Fitting an antibody Fv to a putative glutaredoxin

How does a set of antibody loops cover a surface that mixes oily side chains with polar backbone and negative charge? Nonpolar groups gain from being buried, whereas polar groups pay for losing water unless they find a new partner. Our target, a putative glutaredoxin from Stutzerimonas stutzeri, poses this problem at a site where a strand meets helices bearing leucines, phenylalanines and acidic residues.

Target sequence: MTFVVYGTAACANCKALVSMAKARGIEPVYHLIDSDPALYDQFRELADLNFGLGATVQLPFVVVTGKDVSSVHTGIQGGMEALKFYQSIKE

Starting Fv: VH: EVQLLESGGGLVQPGGSLRLTCATSGFKISYNGMSWVRQAPGKGLEWVSSYGQLSSNTYYADSVKGRFTISRDNSKSTLSLHMNSLRAEDSALYFCAKASPAVPTRALFGSWGQGTLVTVSS VL: DIQMTQSPSTLSASVGDRVTITCRASQSISRLVAWYQQKPGKAPKLLIYTASRLQSGVPSRFSGSGSGTEFTLTISSLQPDDFATYYCQHIGKNSVTFGQGTKVEIK

The two are predicted to dock like this:
């Protein structure tokens, strides 16, 4: 199972979500899309798939992946829902 | 192992109603997008409706909006399609499909049932 | 809505042939295409997703390519098991639409 957060260096909500995940015993993968073009391309494809081509999406942009599930969540509220979801599929 | 089994198809008159059911096993039904896709005899595939992953969001093709209702019962692991005001053009083999976890989208159909036949004829 | 147009509608081929099927989207859809195989009386089977990624368990003779508005499914050396109808599909959030299908028949 993975908890991946796409964000930027200036994204306070992204950092807050990462801290909330760690406080729950989750080890998130944090991808800075403003510093790595390959990470931006990964993020953009997922955003296009889920929200439409070129759509503006909120950060943090969160992907939860498990054995039989994958999901996308956006914004701080979506990120908190992703934490609850991650915990529920863990057991 | 993922299994999808559709039922509830049959012969119905125009204007009638039917309820299709997809019994699922081998996965937790709420964790994946679930969809109905139909195929008229000798024709191609047409998406009908989807039930969103985790949430109660529902989606419909324009051709069925207002007439069809999709529902999901997590405790029974079933997906249903309630079809009202049926028309001849609704005649088709109706497949239940589970979204693939390969990408986070409801629209990638990774597992399919064998279908249930709906015939709308006077 | 995004319309997906396949060509050809029917293709006759022999075992061992290289087969190419084309799908055109009515507007740019990036790489948001899947391909399915369907045999008579059976459910469709996912082959390719996001234009070029091979679904687990699908033989490596199948491949996909394209971006924007034009996409191809290629079978490098046609086998007897590959005579079927193939569908492309737009997999993006905005609409869920299939191409009309391409039937691959024995020559």

Numbering runs sequentially along each chain and follows no antibody scheme. Binder residues always carry the label VH or VL, and unlabelled residues belong to the target. Each trial modifies the best design so far, called the parent. Nothing here is measured: the structures are predicted, and every effect on binding is a computed judgment of the modelled interface.

Trial 1 puts histidine in place of VH Pro104, phenylalanine in place of VH Thr105 and phenylalanine in place of VL Ile29. The proline, in CDR-H3, lies against Leu46, Ser70, Ser71 and Val72, and its backbone hydrogen-bonds to Asn50. The threonine touches Leu49, and the isoleucine, in CDR-L1, touches Leu53. The combination is predicted to destabilize the complex greatly. No reliable binding geometry emerges, so new contacts cannot be read. Two adjacent rings may crowd CDR-H3, but no single substitution can be blamed.

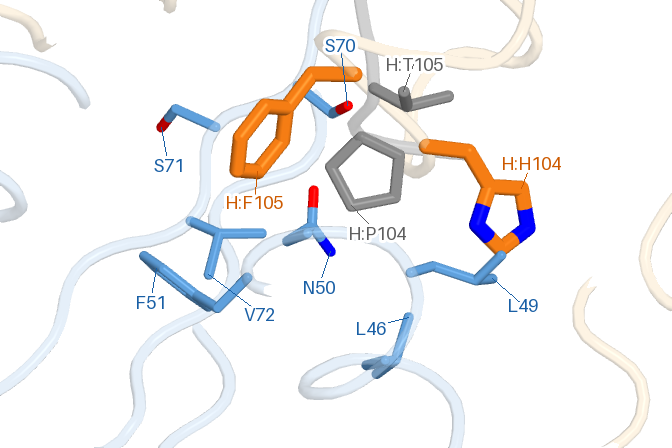
Histidine in place of VH Pro104 and phenylalanine in place of VH Thr105 near Leu46, Leu49 and Asn50, with old side chains gray, new ones orange and target residues blue. These views use one predicted model apiece and draw its polar contacts as dashes; a bond that most other predictions lack is treated as absent in the text.

Trial 2 tries leucine in place of VH Pro101, methionine in place of VH Pro104 and tryptophan in place of VH Thr105. VH Pro101 rests on Asp68 and Val69 and makes a backbone hydrogen bond to Ser70, while the other two have the contacts just described. Strong destabilization is predicted, and again the Fv cannot be placed with confidence. Proline restricts the backbone, so removing two may cost the loop its shape, although the bulky tryptophan could also contribute.

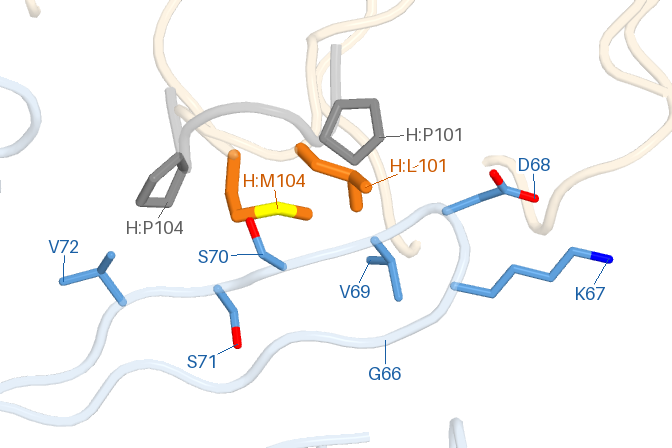
Methionine in place of VH Pro104 and leucine in place of VH Pro101, beside the target stretch from Gly66 to Val72.

Trial 3 pairs serine in place of VH Asn32, a CDR-H1 residue that grazes Asp68, with phenylalanine in place of VL Ile29, the neighbor of Leu53. The pair is predicted to destabilize the complex. The serine finds no lasting partner, while the phenylalanine still meets Leu53. In CDR-L3, VL Lys93 loses its backbone hydrogen bond to Leu49 and its packing with Asn50 and Phe51, which suggests a shift in how VL sits.

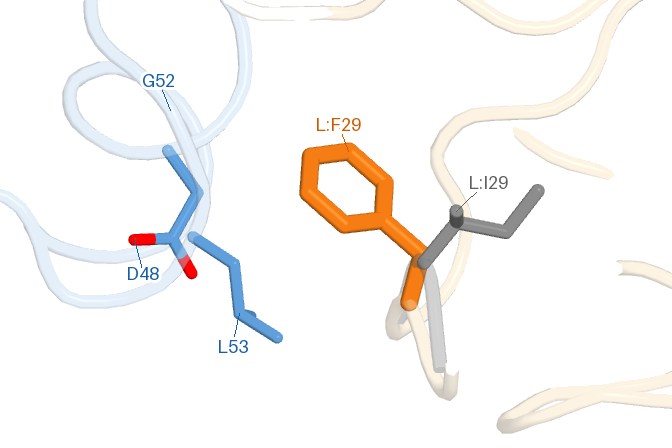
Phenylalanine in place of VL Ile29, with Asp48, Gly52 and Leu53.

Trial 4 introduces phenylalanine in place of VL Ile91, which reaches Leu49 from CDR-L3. The prediction is a less stable complex. The ring keeps that contact, but Leu49 loses both the packing of VH Thr105 and the hydrogen bond from VL Lys93. Both chains converge on this leucine, and a large ring probably displaces its neighbors.

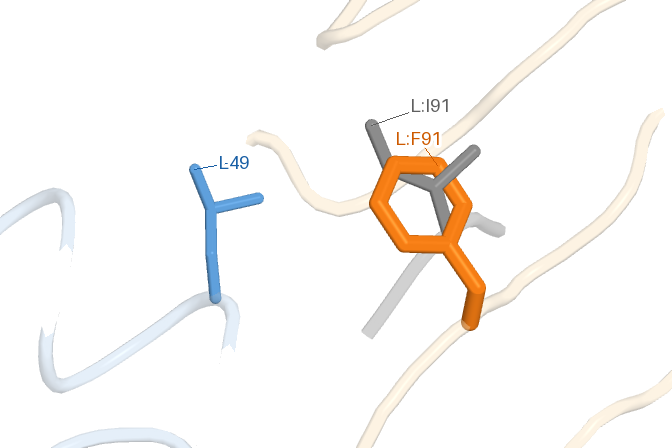
Phenylalanine in place of VL Ile91, next to Leu49.

Trial 5 puts tryptophan in place of VH Val103, a CDR-H3 residue that touches Leu49 and bonds through its backbone to Ser70. This substitution alone is predicted to destabilize the complex severely. There is no trustworthy arrangement to inspect, but an indole is plausibly too large for the space that valine fills.

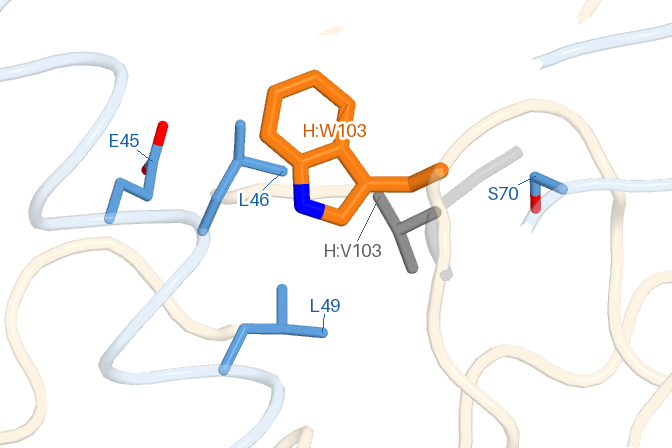
Tryptophan in place of VH Val103, among Glu45, Leu46, Leu49 and Ser70.

Trial 6, still on the starting design, tests histidine in place of VH Asn32, with its marginal contact to Asp68. It is predicted to stabilize the complex, and this design becomes the parent. The histidine settles against Val69 and VH Tyr31 gains a hydrogen bond to Ser88, although VH Val103 gives up its bond to Ser70. The flat imidazole likely offers the valine more surface than an amide does, while remaining polar enough to sit near an aspartate.

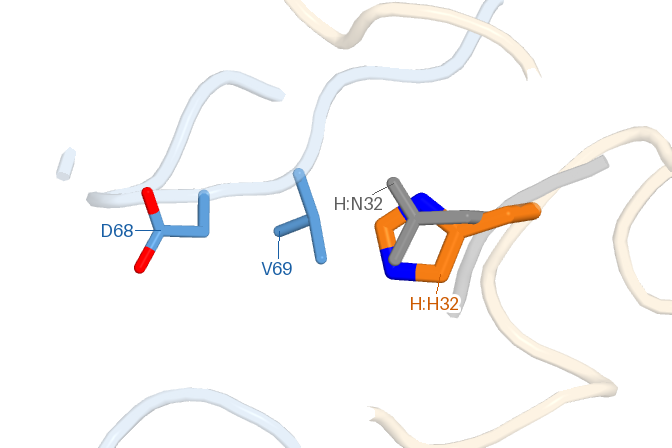
Histidine in place of VH Asn32, beside Asp68 and Val69.

Trial 7 uses alanine in place of VL Ile29, which in this parent only brushes Leu53. Predicted stability is essentially unchanged, and the parent is kept. Alanine brushes Leu53 too, while VL Lys93 trades its Leu49 hydrogen bond and Asn50 contact for packing against Gly52. A side chain so loosely engaged apparently has little to lose.

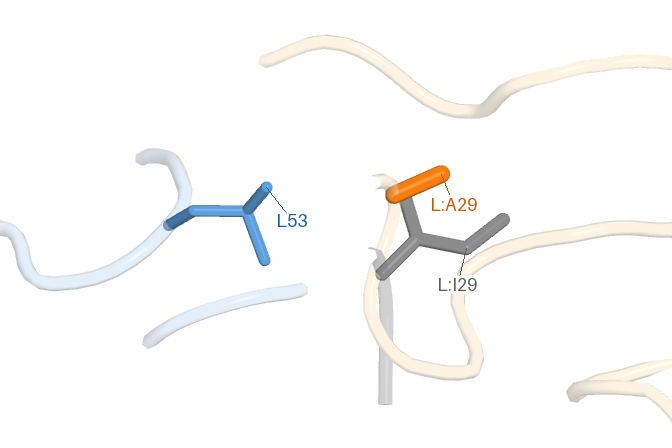
Alanine in place of VL Ile29, near Leu53.

Trial 8 combines phenylalanine in place of VH Leu54, which meets Phe85 from CDR-H2, with leucine in place of VL Ile91, on Leu49. Together they are predicted to stabilize the complex, and both are carried forward. The new ring spans Ser71, His73 and Phe85. The leucine stays on Leu49, though VL Lys93 loses its hydrogen bond there. Broader packing against two target rings is an attractive explanation, but neither substitution is tested alone.

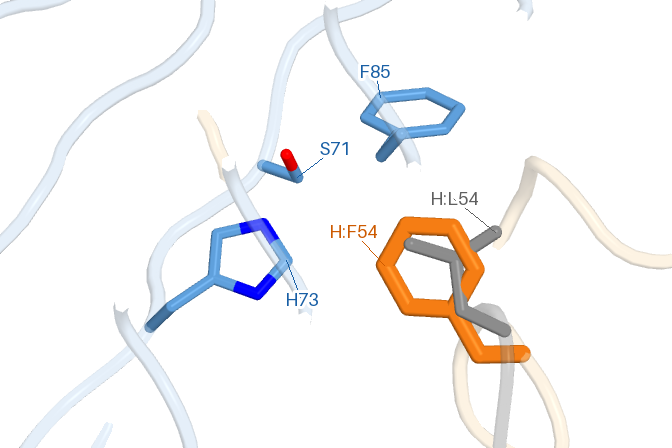
Phenylalanine in place of VH Leu54, with Ser71, His73 and Phe85.

Trial 9 puts threonine in place of VL Ser95, a CDR-L3 residue with no persistent target contact. The complex is predicted to be about as stable as before, so the parent stands. Threonine does not engage the target either, and its extra methyl group presumably has nothing there to cover.

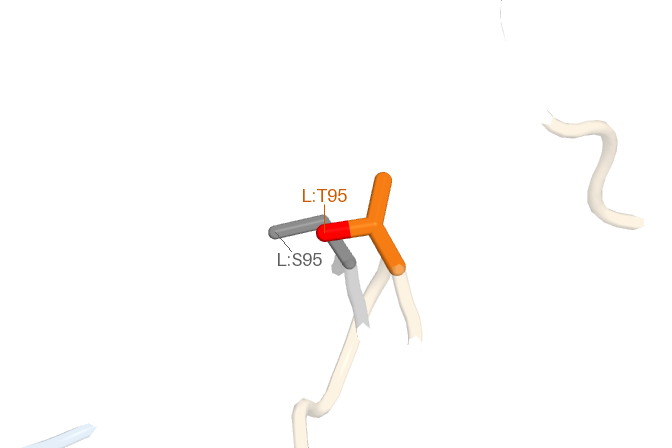
Threonine in place of VL Ser95, with no target residue close enough to draw.

Trial 10 tries leucine in place of VL Val33, a CDR-L1 residue that also lies off the interface. No appreciable change is predicted, and the valine is retained. The longer side chain still misses the target, which probably accounts for the result.

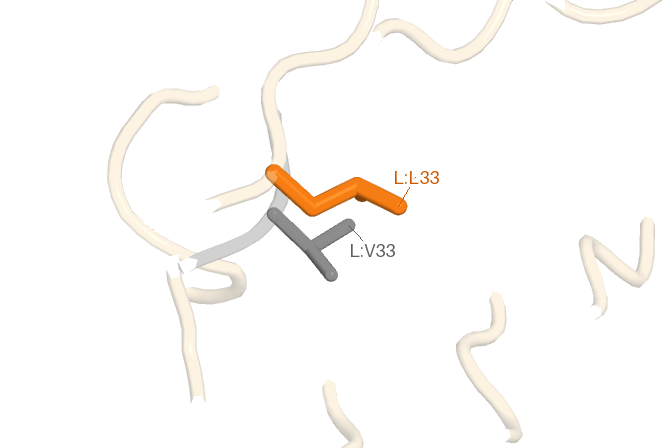
Leucine in place of VL Val33, with the target too distant to appear.

Trial 11 brings asparagine in place of VH Thr105, arginine in place of VL Ile29 and glycine in place of VL Leu32. In the parent, the threonine touches Leu49, the isoleucine touches Leu53, and the leucine covers Asp48, Leu49 and Leu53 from CDR-L1. A large destabilization is predicted. The asparagine gains packing and a backbone hydrogen bond with Asn50, but the arginine holds no contact and the glycine scarcely reaches Leu49. VH Pro104 also leaves Leu46, VL Leu91 leaves Leu49 and VL Lys93 leaves Phe51. The polar gain seems too small to repay the loss of so much nonpolar packing.

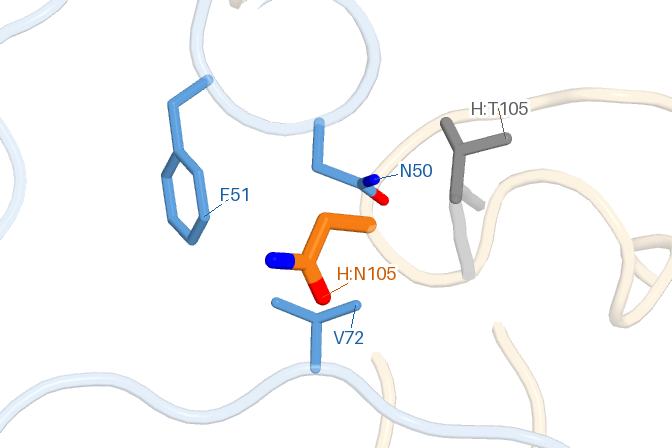
Asparagine in place of VH Thr105 near Asn50, Phe51 and Val72, with the old binder laid onto the new pose.

Trial 12 sets proline in place of VH Phe54, the ring against Ser71, His73 and Phe85. This is predicted to destabilize the complex sharply. Proline keeps none of those contacts, and VH Val103 comes away from Leu49. The lost packing is a likely cause, though proline may also distort CDR-H2.

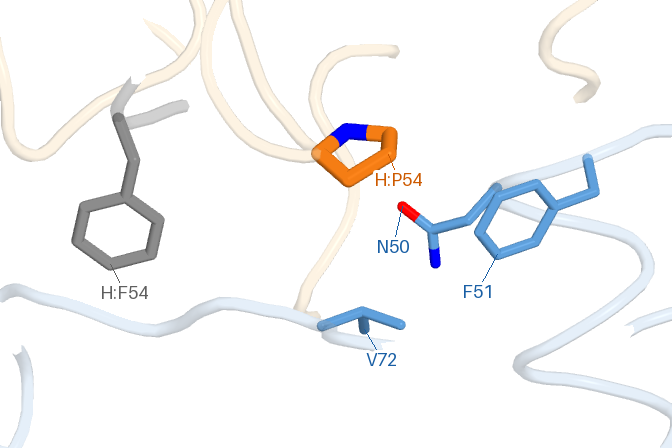
Proline in place of VH Phe54, with Asn50, Phe51 and Val72 drawn and the old binder superimposed on the new pose.

Trial 13 introduces tryptophan in place of VH Tyr31, aspartate in place of VH Ser55 and threonine in place of VL Ser95. The tyrosine, in CDR-H1, lies on Val69, Phe85 and Ile89, while neither serine has a regular target partner. The set is predicted to stabilize the complex, and all three enter the parent. Tryptophan covers Phe85, Ser88 and Ile89, whereas the aspartate and threonine stay clear of the target. The broad indole may suit this largely nonpolar helix face. The threonine is neutral by itself in trial 9, but an indirect contribution from the aspartate cannot be excluded.

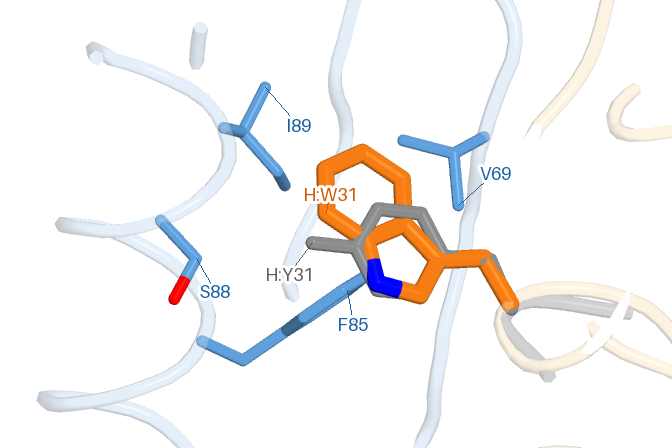
Tryptophan in place of VH Tyr31, with Val69, Phe85, Ser88 and Ile89.

Trial 14 has glutamine in place of VH Pro104, glutamine in place of VL Arg31 and threonine in place of VL Lys93. The proline sits between Leu46 and the target strand, the arginine forms a salt bridge with Glu45, and the lysine lies along Asn50 and Phe51. The predicted complex is far less stable. VH Gln104 keeps most of the proline's contacts, exchanging Ser71 for Val63, and VL Thr93 adds Leu49. However, the salt bridge disappears, VL Ile29 and VL Leu32 both release Leu53, and VL Leu32 also loses Asp48. The charge pair may help anchor CDR-L1, although this trial does not isolate it.

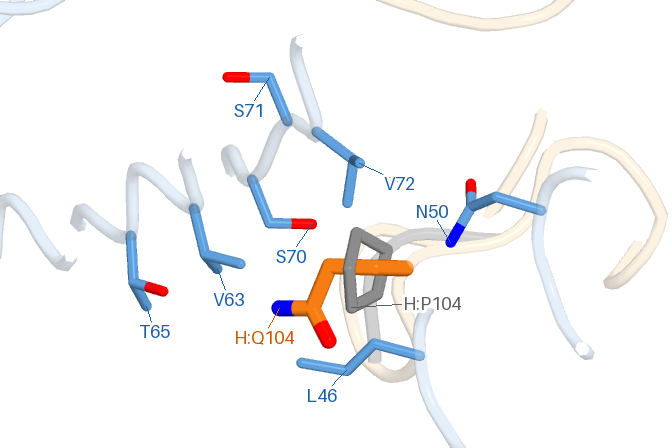
Glutamine in place of VH Pro104, among Leu46, Asn50, Val63, Ser70 and Val72.

Trial 15 puts methionine in place of VH His32, threonine in place of VH Pro104 and arginine in place of VL Leu32. The histidine touches Val69, the proline bridges Leu46 and the strand, and the leucine covers Asp48, Leu49 and Leu53. These substitutions are predicted to destabilize the complex. Methionine adds Ser70, arginine keeps the leucine's partners, and threonine hydrogen-bonds to Asn50 but misses Leu46. Elsewhere VH Trp31 loses Ser88, VH Phe54 loses His73 and VH Pro101 loses its bond to Ser70, suggesting a looser fit across the VH loops.

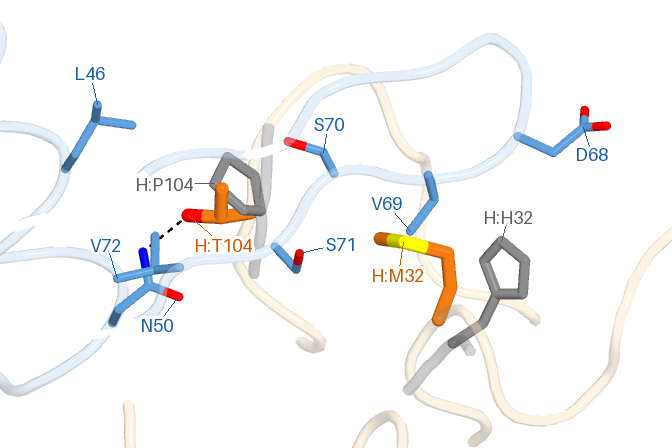
Threonine in place of VH Pro104 and methionine in place of VH His32, with Leu46, Asn50 and the stretch from Asp68 to Val72.

The best design overall comes from trial 13. It carries VH Trp31, VH His32, VH Phe54, VH Asp55, VL Leu91 and VL Thr95, and its complex is predicted to be far more stable than the starting one.

Its sequence: VH: EVQLLESGGGLVQPGGSLRLTCATSGFKISWHGMSWVRQAPGKGLEWVSSYGQFDSNTYYADSVKGRFTISRDNSKSTLSLHMNSLRAEDSALYFCAKASPAVPTRALFGSWGQGTLVTVSS VL: DIQMTQSPSTLSASVGDRVTITCRASQSISRLVAWYQQKPGKAPKLLIYTASRLQSGVPSRFSGSGSGTEFTLTISSLQPDDFATYYCQHLGKNTVTFGQGTKVEIK

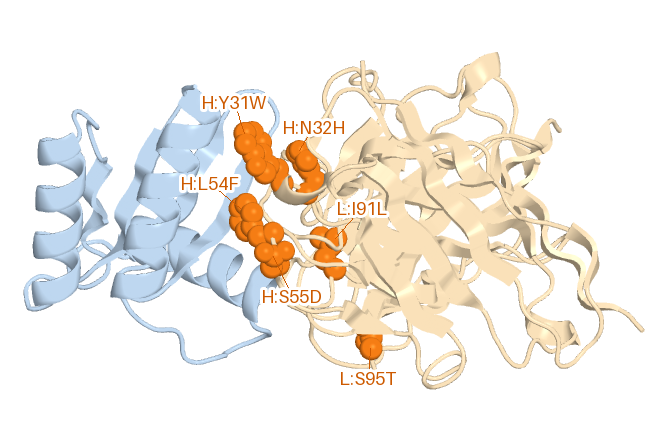
The whole final complex, with the target pale blue, the binder pale orange and side chains that differ from the start as orange spheres.

What, then, does this target want? The predictions favor rings in CDR-H1 and CDR-H2: histidine at VH 32 against Val69, phenylalanine at VH 54 against His73 and Phe85, and tryptophan at VH 31 over Phe85 and Ile89. Only the histidine's gain is isolated. They also favor leaving CDR-H3 compact, with prolines at VH 101 and VH 104 along the strand, and valine at VH 103 and threonine at VH 105 on Leu49. From VL they favor aliphatic side chains at positions 32 and 91 around that same leucine, and an arginine at 31 facing Glu45. VL 29, VL 33 and VL 95 tolerate the modest substitutions tested singly. The changes to avoid, on these predictions, are large rings crowding Leu49, proline at VH 54, and combinations that remove the CDR-H3 prolines or uncover Leu49 and Leu53.